How a nanobody might hold on to the bacterial protein MinC

The target was MinC, the septum site-determining protein from Pseudomonadota, which helps bacteria place their division site. The binder was a nanobody, altered step by step; each variant started from the best design so far, which I'll call the parent. Structures and outcomes alike were computed, not measured: each binding change reflects how a structure prediction model scored that variant's interface.

Target sequence: AASGGLMLKAPLRSGKAIVHPDGDVIVLGSVASGSEIIAAGSIHVYGTLRGRASAGALGNRGARIFCRKNEAELLAVDGWYVTAEEMEGVSRGKPVQAFLDGDALRVSTLS

Starting nanobody: QVQLQESGGGLVQAGGSLRLSCAASGNIFSLLIMGWYRQAPGKEREFVAAIYVLDVTLYADSVKGRFTISRDNAKNTVYLQMNSLKPEDTAVYYCASRGKPYWGQGTQVTVSS

The two are predicted to dock like this:
């Protein structure tokens, strides 16, 4: 079985799920509403993240989610998640990272 | 505002099967990612299985192929079907959502040899 990162060279379309249980996922494009990325490692979206991203899905609390523009429905690390309704407006539409700080998922802007 | 109640645990012989249920009540619209966790005496709570919004499932390596997580949204219930049980599966099993963390009280599973 392959290990390491999974690179997607096209946008992830609505209703699709990508599950990578062996490492990081890198998306060179946008992630549509209603789509889902689930990775054992970190998730990097070089585009607009509108769907759902779950990093560290098998217990890696150090995993992070990065995107160039945060319009996410849900961000999760190691099963801890925040929804669009719970995210502060200051992070919406901005480049962000999401990570665990203790038992709370934080979403911080990237400058 | 969410209550999770596990049921279905018990004593079973090695090689046997059990089906756990986790009934949810309250403001359940916040329950998007659900999981099962377990804790044996003297050990840390460990991940068993999770089910995601599009019904994608993930499993710990120790249970893959033997356990199946599922849910019935009409009943607001998450299930864990446990087959080919081994003594090392003995633990208290918890269902959970970690958004605003909600945990059930746990159900004991004991697998005798």
């Amino acid at each position: 079985a392959a290990s390491g990162g999974l690179m997607l060279k096209a946008p992830l379309r609505s209703g699709k799920a990508i599950v990578h249980p062996d490492g990081d996922v890198i998306v060179l494009g946008s992630v549509a509403s209603g789509s889902e990325i689930i990775a054992a490692g970190s998730i990097h979206v070089y585009g607009t993240l509108r769907g759902r991203a779950s990093a560290g899905a098998l217990g890696n609390r150090g995993a992070r989610i990065f995107c160039r523009k945060n319009e996410a429905e849900l961000l999760a690390v190691d099963g801890w998640y925040v929804t669009a309704e719970e995210m502060e407006g200051v992070s919406r539409g901005k480049p962000v990272q999401a990570f665990l700080d203790g038992d709370a998922l934080r979403v911080s802007t990237l400058s | 505002q969410v209550q999770l109640q596990e049921s279905g645990g018990g004593l079973v012989q090695a090689g046997g099967s059990l089906r756990l249920s986790c009934a949810a009540s309250g403001n359940i619209f916040s329950l998007l990612i659900m999981g099962w966790y377990r804790q044996a005496p003297g050990k840390e709570r460990e991940f068993v299985a999770a089910i995601y919004v599009l019904d994608v499932t993930l499993y710990a390596d120790s249970v893959k192929g033997r356990f199946t997580i599922s849910r019935d949204n009409a009943k607001n219930t998450v299930y864990l079907q446990m087959n080919s049980l081994k003594p090392e599966d003995t633990a208290v099993y918890y269902c959970a959502s970690r958004g605003k963390p909600y945990w059930g009280q746990g159900t004991q599973v004991t697998v005798s040899s």

In the starting model, the first loop (CDR1) lay against the target's Leu74 and Tyr81 through the binder's Leu32 and Ile33. In CDR2, Tyr52 and Val56 covered the target's Ile38, Leu58 met the target's own Leu58, and the backbones of Val53 and Leu54 hydrogen-bonded Glu36. In CDR3, Arg98 formed a salt bridge with the target's Asp78, though it also sat near Arg61, and Pro101 packed against Trp80.

The first variant carried L54F in CDR2. Its predicted affinity was lower, so the parent stayed. Leu54 had hydrogen-bonded the target's Glu36 through its backbone; with Phe54 the model gave no placement it trusted. The larger aromatic ring may have fitted poorly there.

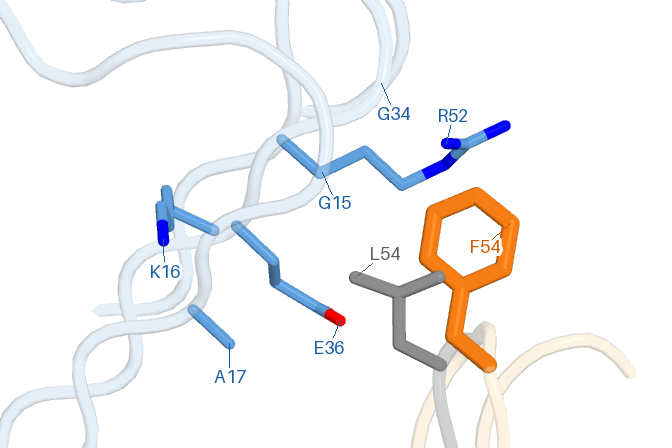
L54F, with the old side chain in gray, the new one in orange and target residues including Glu36 and Arg52 in blue. Dashes in these pictures mark polar contacts in a single prediction; the description keeps to bonds found in a majority of the models.

Next came three substitutions together: S30A and L32F in CDR1, and Y52H in CDR2. Predicted affinity was far lower, and the parent was kept. Leu32 had packed on the target's Leu74 and Tyr81, Tyr52 on Ile38 and Ser54, while Ser30 offered a backbone hydrogen bond to Tyr81. No replacement was placed reliably. Histidine, more polar than tyrosine, may suit Ile38 less well, but the three effects can't be separated.

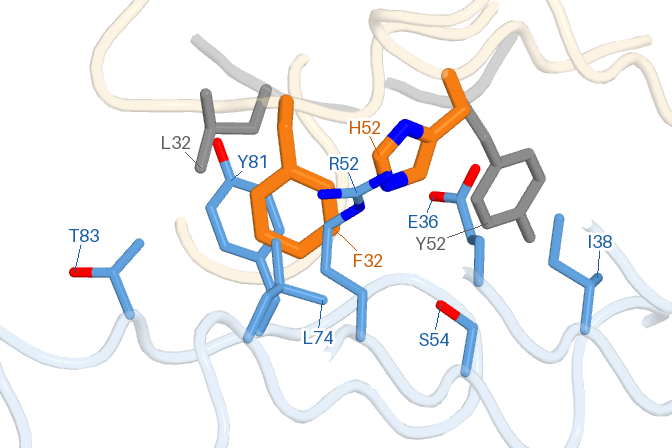
L32F and Y52H laid onto the earlier design's pose, near the target's Ile38, Ser54, Leu74 and Tyr81.

L32Y was then tested alone. Predicted affinity was about the same, and the parent did not change. Tyr32 kept the packing on the target's Leu74 and Tyr81 and the backbone bond to Tyr81, and it reached Thr83 as well. Elsewhere, Gly99 gained a backbone bond to the target's Gly79, while Ile33 lost Leu74, Tyr52 lost Ser54, and Arg98 lost its bond to Asp78's backbone. Gains and losses may have cancelled out.

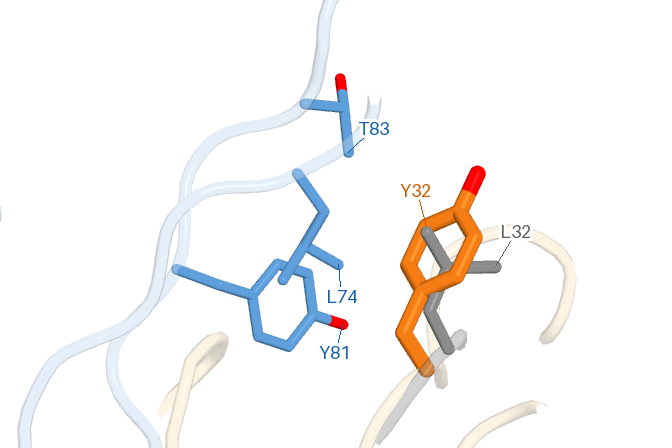
L32Y beside the target's Leu74, Tyr81 and Thr83.

The next variant had one substitution in CDR3, R98G. Its predicted affinity was higher, and it became the parent. Arg98 had bridged to the target's Asp78 and packed on Gly79 and Trp80; Gly98 kept none of that, but its backbone bonded to Tyr81's backbone. Removing a positive charge from near the target's Arg61 may have helped, though the contacts don't fully explain a gain that cost a salt bridge.

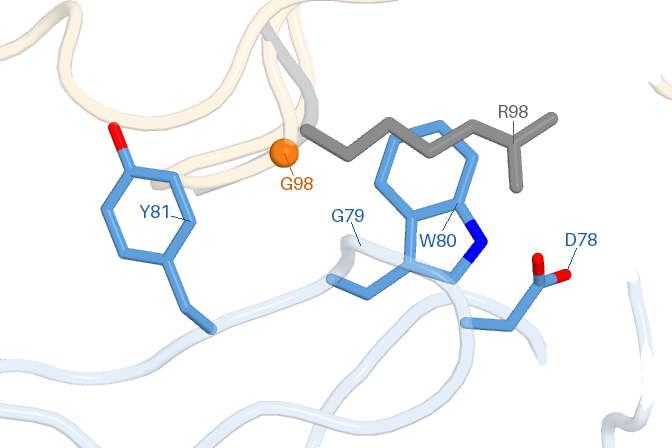
R98G at the target's Asp78, Gly79, Trp80 and Tyr81.

I33W in CDR1 was joined by G98Y and G99I in CDR3. This variant had lower predicted affinity and was set aside. Trp33 gained a hydrogen bond to the target's Glu36 and packed on Arg52, Ser54, Leu74 and Ala76; Tyr98 packed on Gly79 and Ile99 on Tyr81. But the whole pose shifted, and Ser30 and Leu32 lost their backbone bonds to Tyr81. Three larger side chains may have pushed the loops out of place.

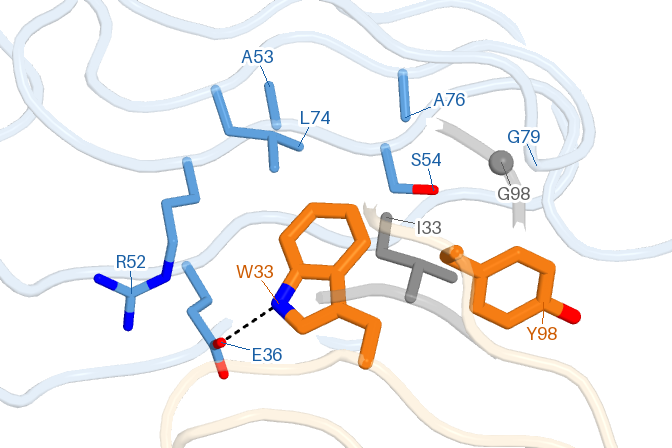
I33W and G98Y near the target's Glu36, Arg52, Leu74 and Gly79.

In CDR2, L54I was paired with Y59L. Predicted affinity came out far lower, leaving the parent in place. Leu54 had supplied the backbone bond to the target's Glu36, and Tyr59 had only grazed Leu58. Neither new residue was placed with confidence, so the contacts give no reason and don't show which substitution mattered.

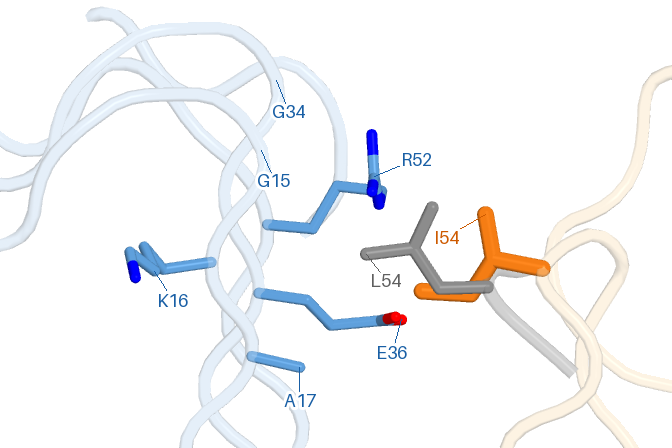
L54I laid onto the earlier design's pose, near the target's Glu36 and Arg52.

Another trio followed: L32F and I33H in CDR1, with L58P in CDR2. The model put predicted affinity far lower, and the parent held. Leu32 and Ile33 had both packed on the target's Leu74 and Tyr81, and Leu58 had lightly touched Val19, Ile38, Ala57 and Leu58. None of the new residues had a trustworthy position. Proline, smaller and stiffer than leucine, may have fitted that greasy patch less well.

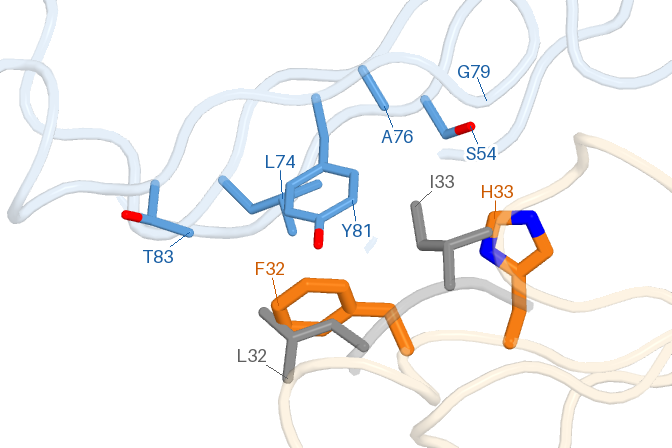
L32F and I33H near the target's Leu74, Gly79 and Tyr81.

L32Y returned, this time with L54I. Predicted affinity was higher, and the pair became the parent. Tyr32 now hydrogen-bonded the target's Glu36 and packed on Glu36, Arg52, Leu74 and Tyr81, while Ile54 packed on Glu36. Tyr37 gained a bond to Asp78's backbone and Phe47 packed on Gly59; Val53 lost Arg52. Tyrosine can offer both a ring and a hydroxyl, which may suit this mixed surface, but the pair shares the credit.

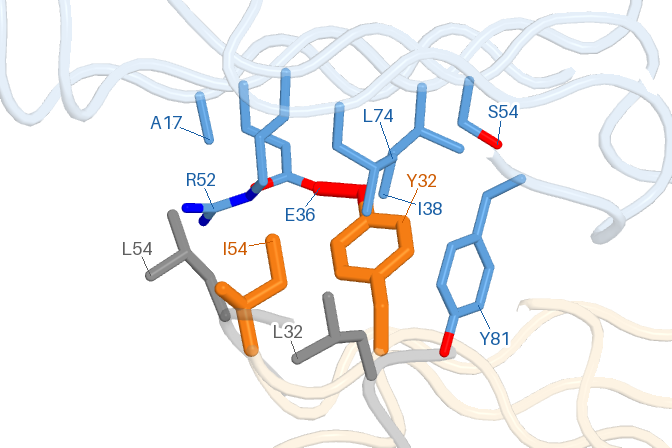
L32Y and L54I around the target's Glu36, Arg52, Leu74 and Tyr81.

The next variant combined S30M in CDR1, Y52S in CDR2 and Y102H in CDR3. Far lower predicted affinity was the result, and the parent remained. Tyr52 had packed on the target's Ile38 and hydrogen-bonded Ser54; Ser30 had its backbone bond to Tyr81, and Tyr102 had no steady contact. The new residues could not be placed reliably. Serine has no ring to cover Ile38, which may be part of the loss.

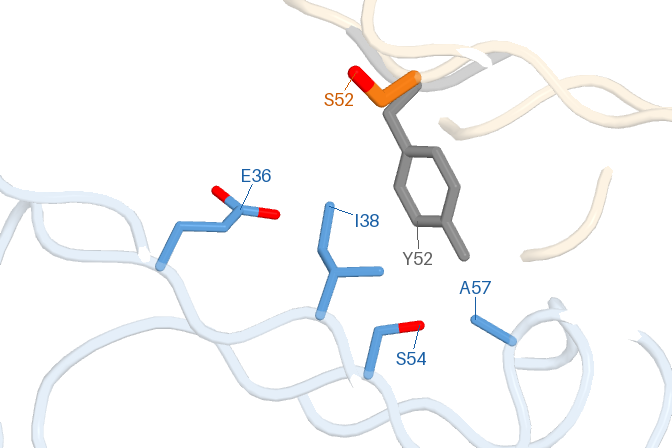
Y52S laid onto the earlier design's pose, with the target's Ile38 and Ser54.

Three CDR1 substitutions came together: S30E, L31I and I33V. Predicted affinity was higher, and this variant took over as the parent. Glu30 gave up Ser30's backbone bond to the target's Tyr81, Ile31 still only brushed Tyr81, and Val33 kept the packing on Gly79 and Tyr81. Tyr32 gained contact with Ser54. These changes are too small to explain the gain.

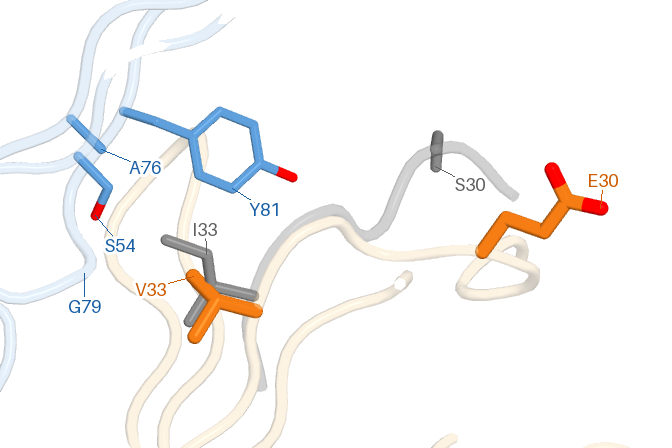
I33V and S30E near the target's Ser54, Gly79 and Tyr81.

Y32F in CDR1 was tried with Y102D in CDR3. The variant's predicted affinity was lower, so it was not carried forward. Phe32 still packed on the target's Arg52, Ser54, Leu74 and Tyr81, and added Ala76, but lost the hydrogen bond to Glu36. Asp102 lost a light touch on Trp80. Phenylalanine lacks tyrosine's hydroxyl, a likely part of the cost.

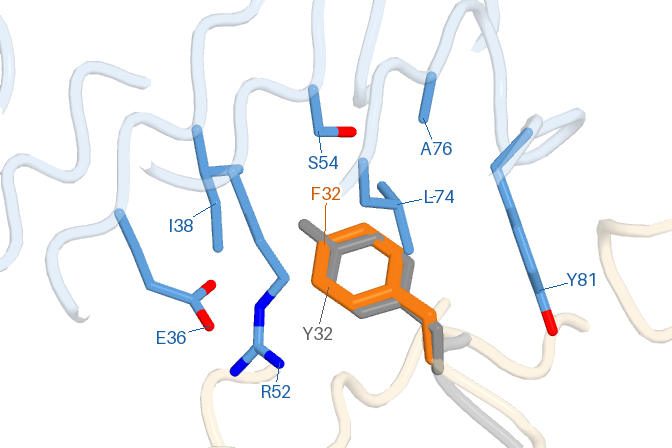
Y32F near the target's Glu36, Arg52, Leu74 and Ala76.

I31L and Y32L put leucine back at two CDR1 positions. Predicted affinity fell far lower, and the parent stood. Ile31 had barely met the target's Tyr81, whereas Tyr32 had bonded Glu36 and packed on Arg52, Ser54, Leu74 and Tyr81. Neither leucine had a confident position. Leucine has neither ring nor hydroxyl, which may matter at 32.

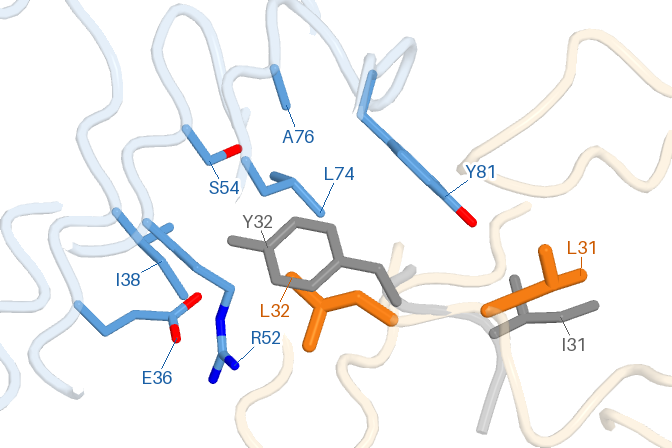
Y32L and I31L laid onto the earlier design's pose, near the target's Glu36, Leu74 and Tyr81.

Y32S in CDR1 was combined with G98F and P101T in CDR3. This too had far lower predicted affinity, and the parent was retained. Besides Tyr32's contacts, the change touched Gly98, which lightly met the target's Gly79 and Tyr81, and Pro101, which packed on Trp80 and Asp103. The new placements were unreliable. Small, polar serine can't replace tyrosine's ring, though any of the three may have done the damage.

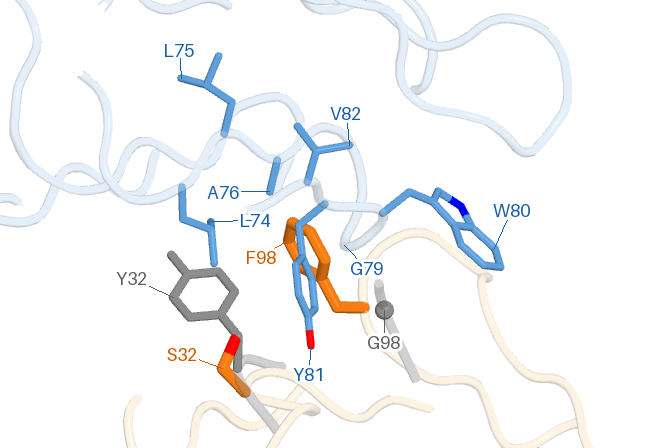
Y32S and G98F laid onto the earlier design's pose, near the target's Leu74, Gly79 and Tyr81.

Y32K was then joined by S97F and G99I in CDR3. Predicted affinity was again far lower, with no change of parent. Ser97 had only brushed the target's Trp80, and Gly99 its Tyr81, so Tyr32 was the main contact replaced. No new side chain was dependably placed. Lysine carries a charge but no ring to pack on Leu74 and Tyr81, one possible reason.

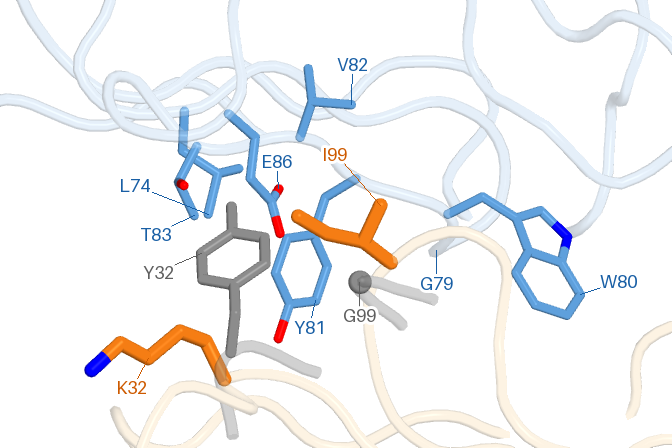
Y32K and G99I laid onto the earlier design's pose, near the target's Leu74, Trp80, Tyr81 and Glu86.

A single CDR2 substitution came next, L58V. Predicted affinity was far lower, and the parent stayed. Leu58 had packed on the target's Ala57 and Leu58; Val58 kept only Leu58. Valine is smaller and may leave that patch less well covered, but one lost contact hardly accounts for so large a drop.

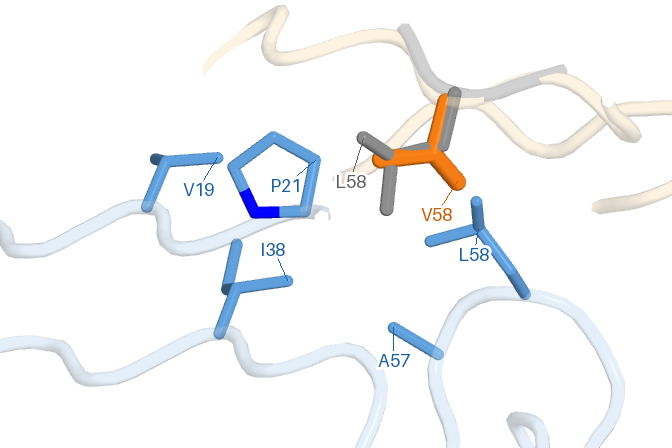
L58V beside the target's Val19, Ile38, Ala57 and Leu58.

The same position was changed to tyrosine, L58Y, along with G98L in CDR3. The prediction was far lower affinity, and the parent was unchanged. Leu58 had rested on the target's Ala57 and Leu58, and Gly98 had lightly touched Gly79 and Tyr81. Neither replacement was placed confidently. Both are bulkier than what they replaced, so crowding is possible at either site.

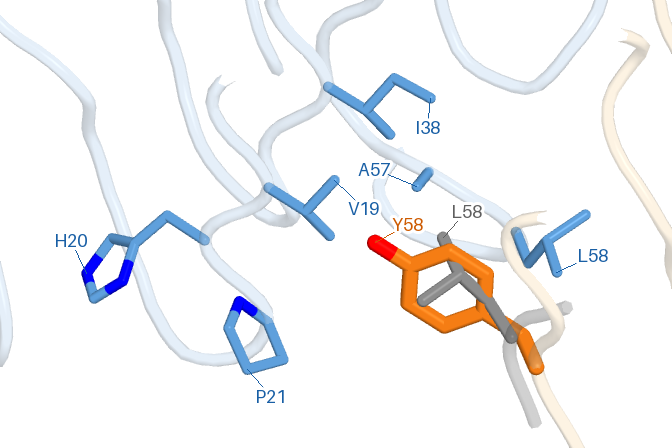
L58Y near the target's Ile38, Ala57 and Leu58.

V33R in CDR1 came with S97V and G99N in CDR3. Predicted affinity was higher, and the variant became the parent. Arg33 formed a salt bridge with the target's Asp78, bonded the backbones of Ala57 and Asp78, and kept packing on Gly79. Asn99 packed on Tyr81, shared a backbone bond with it, and hydrogen-bonded Glu86. Val97 made no steady contact, and Tyr37 lost its bond to Asp78's backbone. Opposite charges at Arg33 and Asp78 offer a plausible reason, though the three came together.

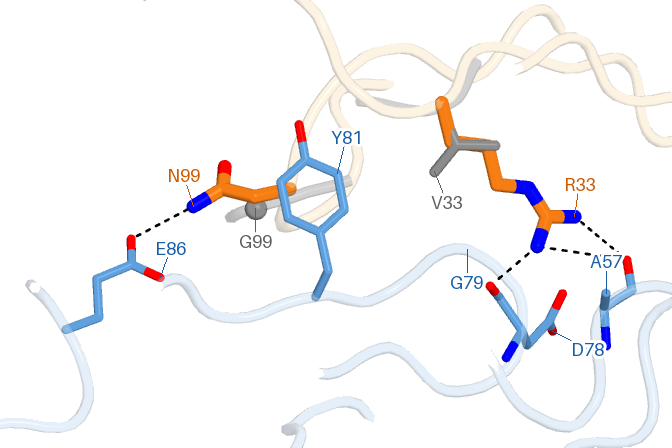
V33R and G99N near the target's Asp78, Gly79, Tyr81 and Glu86.

The last variant held Y32V in CDR1, with N99Y and P101Y in CDR3. Predicted affinity was far lower, and the parent was kept. Val32 packed only on the target's Leu74, losing the bond to Glu36. Tyr99 still packed on Tyr81 but lost the bonds to Tyr81 and Glu86, and Tyr101 exchanged Gly79 for Asp103 while staying on Trp80. The lost hydrogen bonds may explain part of the drop.

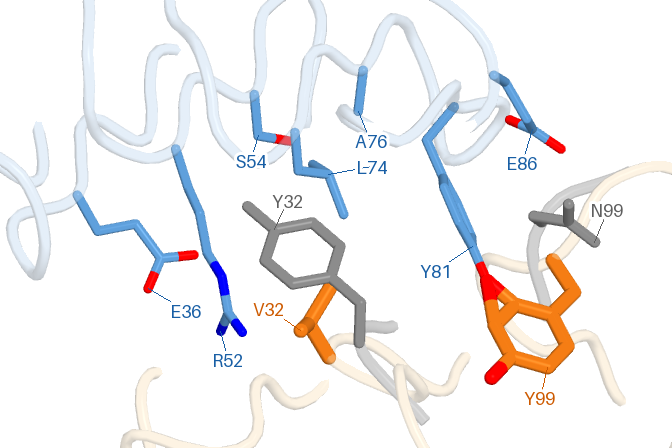
Y32V and N99Y near the target's Glu36, Leu74, Tyr81 and Glu86.

The best design overall was therefore the variant with V33R, S97V and G99N, whose predicted affinity was far higher than the starting nanobody's.

Final nanobody: QVQLQESGGGLVQAGGSLRLSCAASGNIFEIYRMGWYRQAPGKEREFVAAIYVIDVTLYADSVKGRFTISRDNAKNTVYLQMNSLKPEDTAVYYCAVGNKPYWGQGTQVTVSS

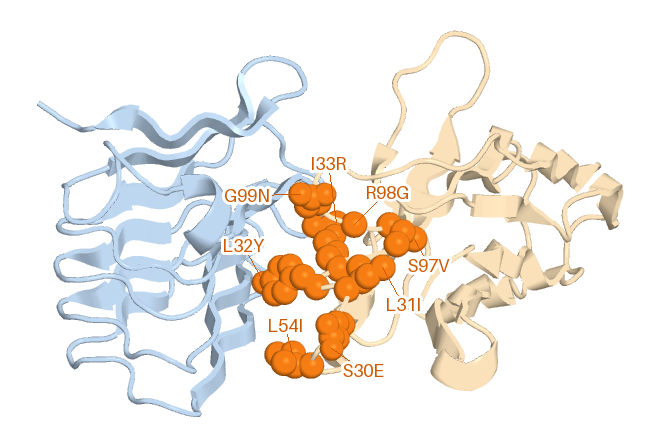
The whole final complex, with the target in pale blue, the binder in pale orange, and side chains that differ from the start as orange spheres.

What, then, does this target seem to want? At position 32, the predictions favor tyrosine, which packs on Leu74 and Tyr81 and can bond Glu36. It was neutral alone in the starting design, and later replacements all scored lower, but always alongside other substitutions. At 33, arginine looks well matched to Asp78, on the evidence of one combined variant.

In CDR2, leucine at 58 is the firmest lesson: even valine alone was costly. Tyrosine at 52 covers Ile38, and its replacements did poorly, though only in combinations. Isoleucine at 54 did well beside Tyr32 but badly in another pairing, so its value is uncertain; phenylalanine there is best avoided.

In CDR3, glycine at 98 beat arginine on its own, and larger residues there appeared only in variants that lost. Asparagine at 99 can reach Glu86, and proline at 101 packs on Trp80; both are favored, with the same doubt about combinations. In short, the predictions favor a greasy CDR2 contact at Leu58, a tyrosine facing Glu36, a positive charge for Asp78 and a slim residue at 98, and they advise against trimming Leu58 or giving up Tyr32.